Fitting a helical minibinder to a Bacteroidales transcriptional repressor

A protein surface that mixes aromatic rings with polar groups poses a double problem for a binder. The rings invite close packing that shields them from water, while any polar group covered along with them needs a new hydrogen-bond partner. The site considered here, on a transcriptional repressor from Bacteroidales, is such a surface, with phenylalanine, tyrosine and alanine side chains set among asparagine, glutamine, histidine and aspartate.

The target sequence, which may be one domain of the protein, is: MSSPQPHTWEDAEAFKKALKDKGLKATRQRVAVHEIMMELGHASADQVRDAIIERGSAKVTTASVYNILAQMAFLGIYSHRFSIGGKMYFDVDPTCHLHLYEPLTGQYFDLQDEELMEYIETRCKRRRFKGYKVDAVDIQIICHQSQPKKK

The starting design, a minibinder of 92 residues, is: SEGFERFLAGGGKKPSPEEVDQFIKEMKEDLESLERYSKYVTEQELQDARDLLQTIKELAENYEKMDGLEKQLLYAFMGELYKLLQEMLRKQ

Backbone model:
Amino acid sequence: MSSPQPHTWEDAEAFKKALKDKGLKATRQRVAVHEIMMELGHASADQVRDAIIERGSAKVTTASVYNILAQMAFLGIYSHRFSIGGKMYFDVDPTCHLHLYEPLTGQYFDLQDEELMEYIETRCKRRRFKGYKVDAVDIQIICHQSQPKKK
Amino acid sequence: SEGFERFLAGGGKKPSPEEVDQFIKEMKEDLESLERYSKYVTEQELQDARDLLQTIKELAENYEKMDGLEKQLLYAFMGELYKLLQEMLRKQ
């Protein structure tokens, strides 16, 4: 299974334009966060902070990285989810709601399957959950690497 | 106040708009006290708390119109600010 590319961020200029469209400056910290998010795809604030510190690309704290990631998620530039363990993760691609999740490594992989997502959305539109409004559908396919056949 | 402490402890009830406003007021008061009287917190810790509080205030401006995912993100911010301020207050 290949790792799909993030849908919305072909280069750094696309991200900077998205910030400008939301009335935000492309600060050194925001660009540094984005560079790491493009490499990781899915990450907690601690993972992004550690990577920025290791690279030396900006001066950050956990709180400043968390604030940037959460702002990006709130604005729809990124998205967020809680892992099975309850930790908040951020996703650089706000449009992907279908993922493979590998529990042994803790890794998420984006899966682009427009037909599957369209089917699910259609079924959700036809079904009502009395007393609830559906905010989103987010799907994880739990998996592990298969062993290649040698013989 | 007592409502947000129960919420943070996993009491299950979602805060009312008034409880969110009260949380913001209490965190602001704690932060102002730390700014005036603390000898054991760094300026970076204070700035981080100011930034979190400002973000919470901005997000909460339209609290009643937020969807469940937006509220979940706001509650996580509130929890992070609360933890940060409690750690700083404990140093006193």

Every structure and binding outcome described here is a computed prediction, not a measurement.

The target's Tyr66, Asn67, Ala70, Gln71, Ala73 and Phe74 form a helical part of the site. Its strands supply His80, Phe82 and Met88, and its loops supply Thr61 and Asp135. The binder meets these with its third and fourth helices and the loop between them. Each candidate is made from the baseline, meaning the best design so far, and is compared with it.

The first candidate carries E70M/Q72M, both in the binder's fourth helix. In the starting design, Glu70 lies against target Phe74 and Gln72 against target Phe82. The pair is predicted to be severely damaging, and the baseline stays. No reliable bound arrangement emerges, so the methionines' contacts are unknown. Two nonpolar side chains beside two rings may look like a natural match, but the polar originals may better suit partly exposed positions. Neither edit can be blamed separately.

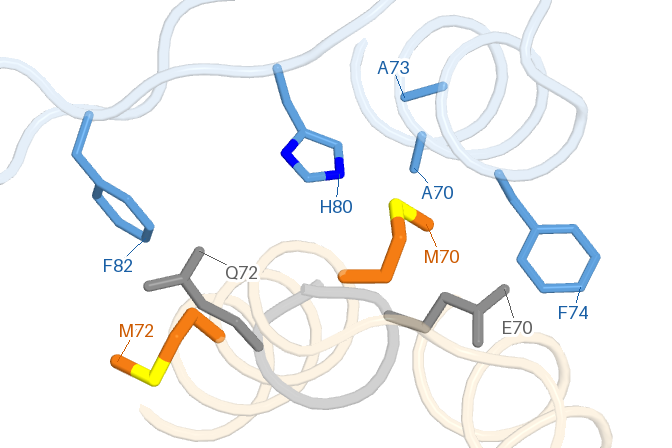
Close-up of E70M/Q72M, with old side chains in gray, new ones in orange, and target Ala70, Ala73, Phe74, His80 and Phe82 in blue. Throughout, dashed lines are the polar contacts of just the one model drawn; only those that persist from model to model count as bonds in the text.

N62K changes a third-helix asparagine that has no consistent contact with the target. This candidate is inferior by the score and is set aside. Its placement on the target is uncertain, and the contacts do not explain why adding a positive charge here has a cost.

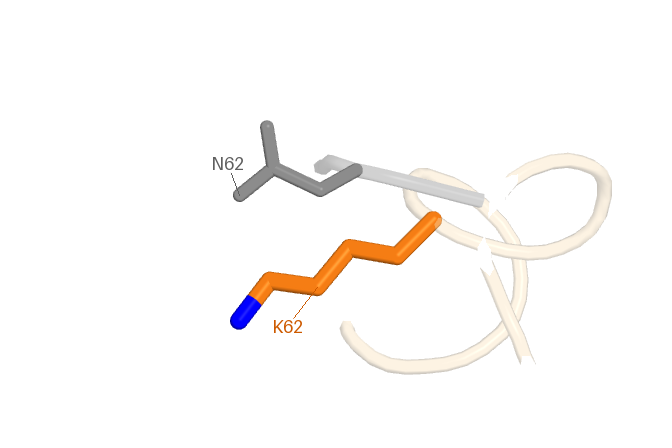
Close-up of N62K, with no target residue near enough to be drawn.

L59D replaces a third-helix leucine that rests against target Phe74. By the score, the result is far inferior to the baseline, and the complex cannot be modelled with confidence. A likely reason is that aspartate's charged carboxylate would have to shed water beside an aromatic ring that offers little in return.

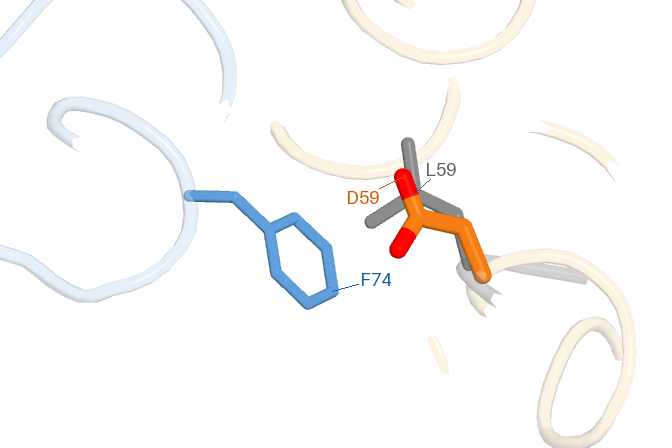
Close-up of L59D, overlaid on the baseline pose, with target Phe74.

In the fourth helix, A76V enlarges an alanine that only grazes target Tyr66 and Met88. The edit is predicted to be highly damaging, so Ala76 stays. There is no dependable model of the valine's contacts. Valine branches at its beta carbon, right beside the backbone, and favors a helix less than alanine does, so crowding or a less stable helix could be responsible. A light contact need not mean there is room to fill.

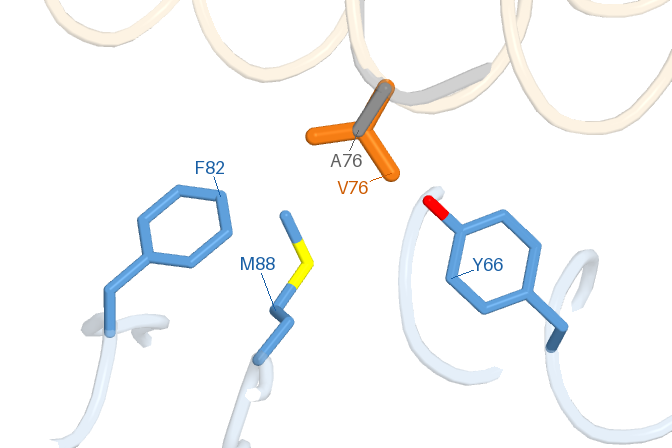
Close-up of A76V, overlaid on the baseline pose, with target Tyr66, Phe82 and Met88.

One turn along the same helix, E80L alters a glutamate that leans on target Tyr66. The candidate is inferior by the score and yields no trustworthy complex. Glutamate can lay its methylene groups against a ring while keeping its charged tip in water, and leucine may fall short because it offers only the nonpolar half of that arrangement.

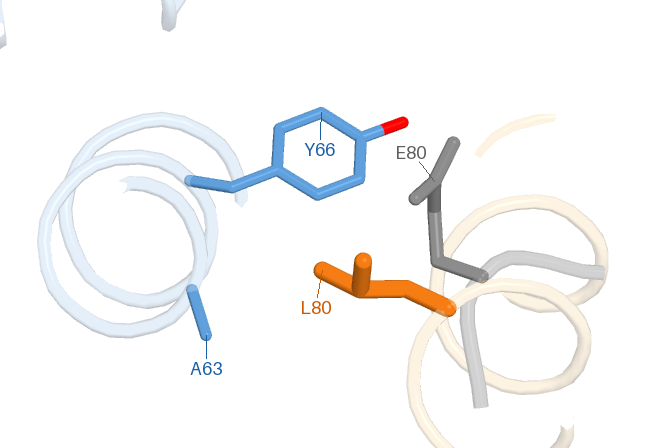
Close-up of E80L with target Ala63 and Tyr66.

E80I puts isoleucine in place of that same glutamate beside target Tyr66. The predicted damage is large, and the starting design remains the baseline. Again the binder has no well-defined position on the target. Isoleucine removes the charge as leucine does, and its beta branch may add a further cost within the helix.

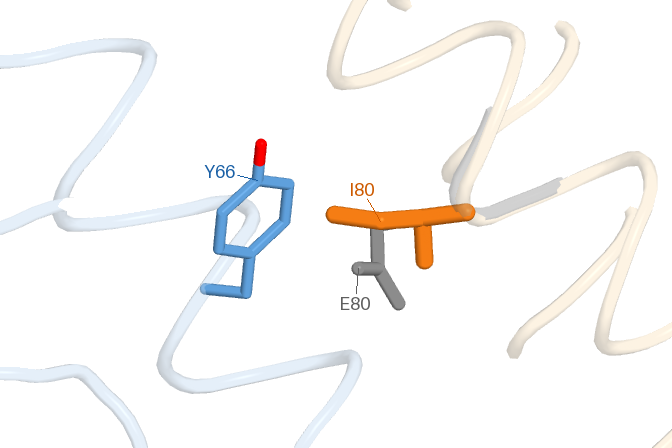
Close-up of E80I, overlaid on the baseline pose, with target Tyr66.

L59F/L73P edits both interface helices. Binder Leu59 touches target Phe74, while Leu73, in the fourth helix, nests among target Ala70, Ala73, Phe74, His80 and Met88. The combination is far inferior by the score and is dropped, with no credible bound structure to inspect. Proline is the natural suspect, since it lacks the backbone NH needed for helical hydrogen bonding and displaces a well-surrounded side chain. The phenylalanine's own effect cannot be separated out, however.

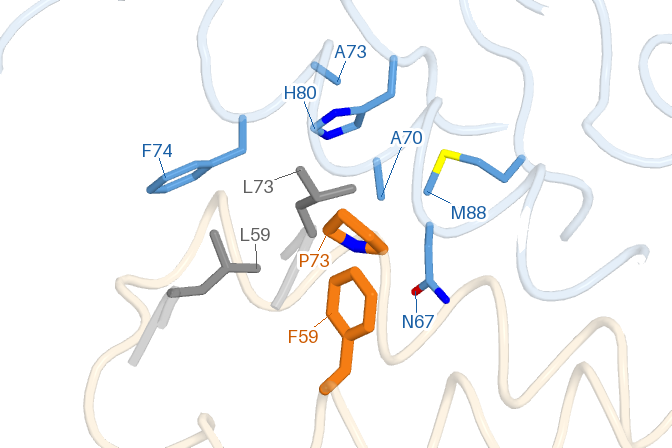
Close-up of L59F/L73P with target Asn67, Ala70, Ala73, Phe74, His80 and Met88.

L59M exchanges the leucine next to target Phe74 for methionine. This edit is predicted to be strongly advantageous, and the candidate becomes the baseline. Met59 keeps the contact with Phe74 and also reaches target Ala70. Elsewhere, binder Leu52 comes to rest against target Asn67, and binder Asp48 loses its packing against target Thr61. An unbranched, flexible side chain may let the third helix settle more comfortably than leucine's forked end allows, without the charge that aspartate brings.

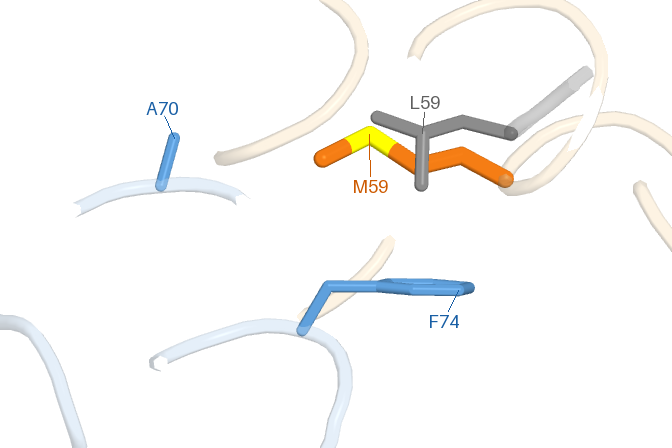
Close-up of L59M with target Ala70 and Phe74.

E80I is now applied to the Met59 baseline, where Glu80 still lies against target Tyr66. The candidate is inferior by the score and is not kept. Ile80 maintains the tyrosine contact, but the hydrogen bond from binder Gln72 to target His80 disappears. Isoleucine thus loses in both backgrounds, which suggests that touching the ring is not enough and that glutamate's polarity or shape also matters.

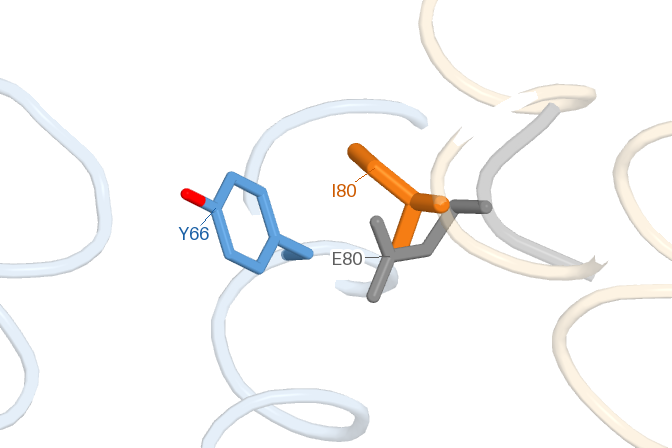
Close-up of E80I with target Tyr66.

The next candidate is M27L/M59N. Met27, in the binder's second helix, makes no lasting contact with the target, whereas Met59 touches target Ala70 and Phe74. The pair is superior by the score, and both edits pass into the baseline. Leu27 likewise has no regular target partner, Asn59 touches only Phe74, and binder Leu74 now meets that ring too. Position 59 evidently can hold a small, neutral polar residue, which supports charge as the problem with the similarly shaped aspartate. The gain could come from rearranged packing around the ring, from an effect of Leu27 within the binder, or from both.

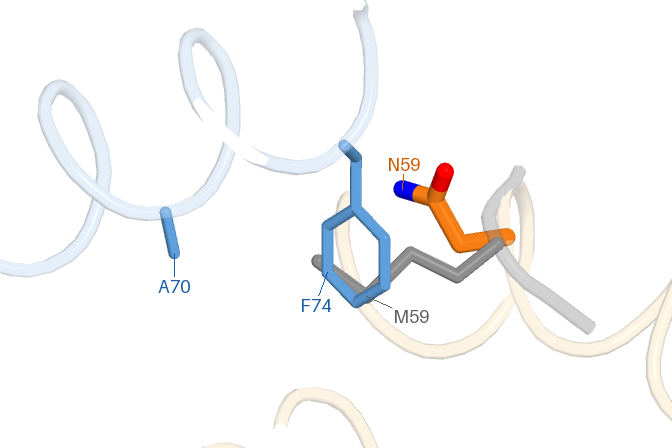
Close-up of M59N with target Ala70 and Phe74.

N59W/L74Y places aromatic side chains at two binder positions, in the third and fourth helices, that both contact target Phe74. Together the edits are predicted to be damaging, and the baseline holds. Trp59 spreads over target Ala70, Gln71 and Phe74, but Tyr74 finds no stable partner on the target. Binder Met66 and Glu70 gain contacts with Phe74, and binder Leu73 with Ala70, while the backbone hydrogen bond from binder Leu69 to target His80 is lost. The bulky pair may shift the binder enough to trade that bond for less useful packing. Broader contact does not by itself make a better design.

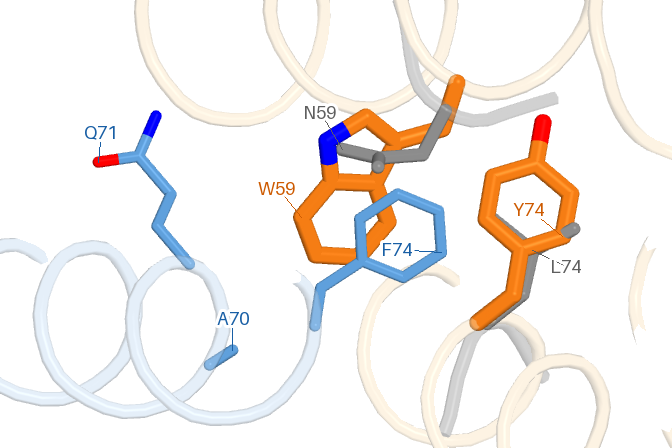
Close-up of N59W/L74Y with target Ala70, Gln71 and Phe74.

L69R falls near the beginning of the fourth helix, where Leu69 hydrogen-bonds through its backbone to target His80. The edit is predicted to be tolerated, leaving the candidate about level with the baseline, and it is not carried forward. Arg69 keeps the backbone bond, adds a hydrogen bond to the backbone of His80 and touches target Ala136. Meanwhile binder Gln72 loses its own bond to His80, so the gains and the loss may roughly cancel.

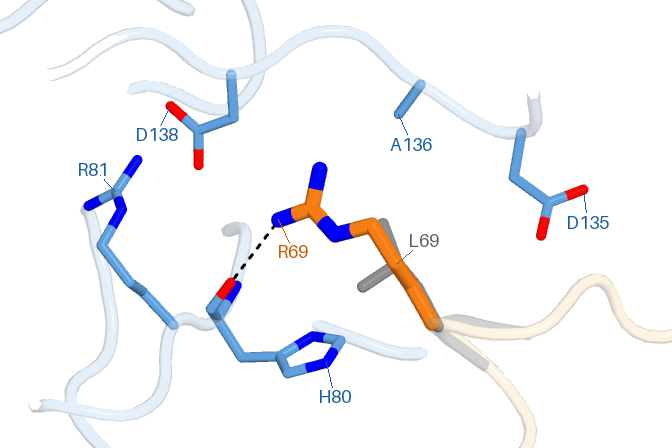
Close-up of L69R with target His80, Arg81, Asp135, Ala136 and Asp138.

F77T substitutes threonine for a fourth-helix phenylalanine that covers target Tyr66, Asn67 and Ala70. The change is predicted to be advantageous and joins the baseline. Thr77 sits against Tyr66 and hydrogen-bonds to it through both side chain and backbone. Binder Thr55 also gains a contact with target Phe74, and binder Leu73 with target Ala70. Threonine probably suits the polar side of tyrosine's character, and removing the large ring may let neighboring side chains move closer to the target.

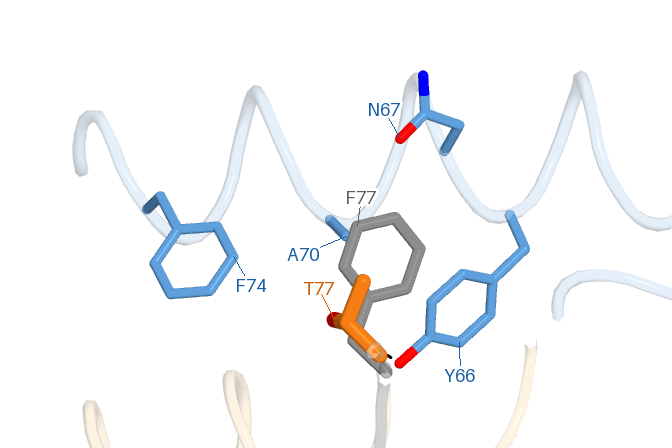
Close-up of F77T with target Tyr66, Asn67, Ala70 and Phe74.

Q72R/L73A changes adjacent residues of the fourth helix. Gln72 hydrogen-bonds to target His80 and lies against target Phe82, and Leu73 occupies the hollow formed by target Ala70, Ala73, Phe74, His80 and Met88. The candidate is far inferior by the score and is discarded. No convincing complex is obtained. Alanine would probably leave much of the hollow empty, and arginine may not reproduce glutamine's hydrogen bond, but their shares of the loss are unknown.

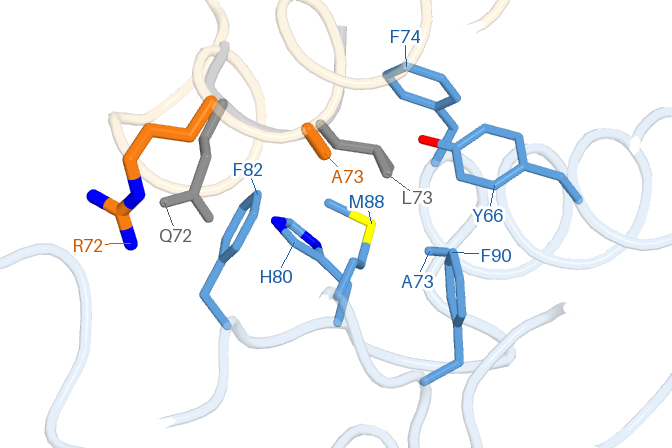
Close-up of Q72R/L73A, overlaid on the baseline pose, with target Tyr66, Ala73, Phe74, His80, Phe82, Met88 and Phe90.

L73M edits only the leucine in that hollow, between the target's helical surface and its His80 and Met88. It is predicted to be severely damaging, and the baseline is unchanged. The model is too uncertain to assign contacts to Met73. Since methionine is also nonpolar and similar in size, the hollow seems to need leucine's compact, branched shape. The very exchange that is favored at binder position 59 is costly here, so whether an edit is conservative depends on its surroundings.

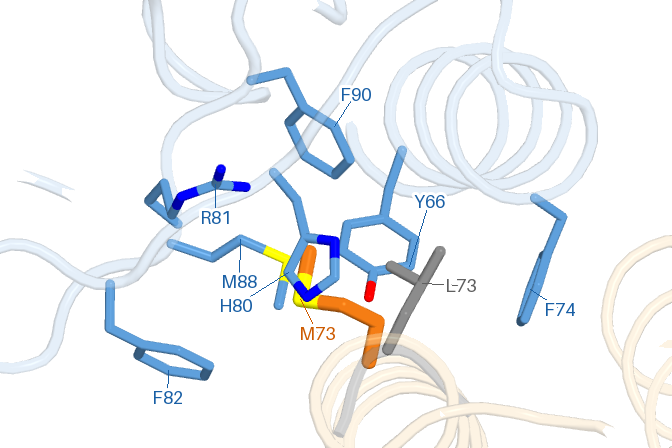
Close-up of L73M, overlaid on the baseline pose, with target Tyr66, Phe74, His80, Arg81, Phe82, Met88 and Phe90.

The best design overall carries M27L/L59N/F77T relative to the start. It is far superior to the starting design by the score, and its interface is predicted with confidence.

Its sequence is: SEGFERFLAGGGKKPSPEEVDQFIKELKEDLESLERYSKYVTEQELQDARDLLQTIKENAENYEKMDGLEKQLLYATMGELYKLLQEMLRKQ

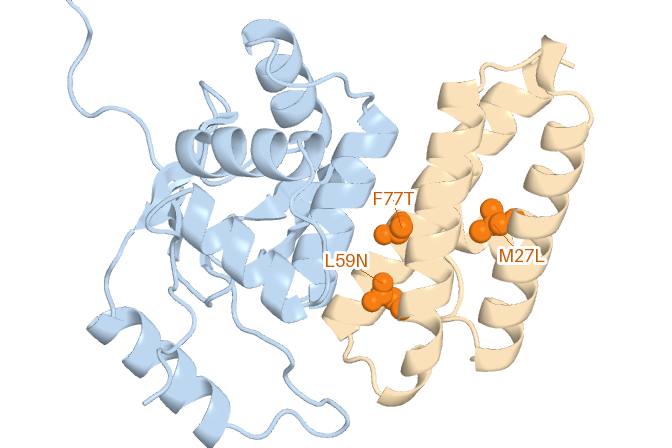
The whole final complex, with the target in pale blue, the binder in pale orange and the side chains that differ from the start as orange spheres.

Against this target, the predictions favor a closely fitted nonpolar center surrounded by hydrogen bonds. Binder Leu73 fills the central hollow, while binder Thr55, Asn59 and Leu74 gather around target Phe74. Position 59 does best with a neutral side chain of modest bulk: methionine, or asparagine as tested together with Leu27. Near target Tyr66, the favored binder residues are a small alanine at 76, a hydrogen-bonding threonine at 77 and glutamate at 80. Further modelled hydrogen bonds join binder Asp48 to target Thr61, binder Thr55 to target Asn67 and Gln71, the binder's Gly68 backbone to target Asp135, and binder Gln72 and the Leu69 backbone to target His80. Position 69 accepts either leucine or arginine.

The predictions argue against replacing binder Leu73, and against aspartate at 59, lysine at 62, valine at 76 or a branched nonpolar residue at 80. Methionines at 70 and 72, and large aromatics at 59 and 74, are disfavored as pairs. Although the site is rich in rings, the predictions favor matching its shape and its polar groups over simply adding hydrophobic bulk.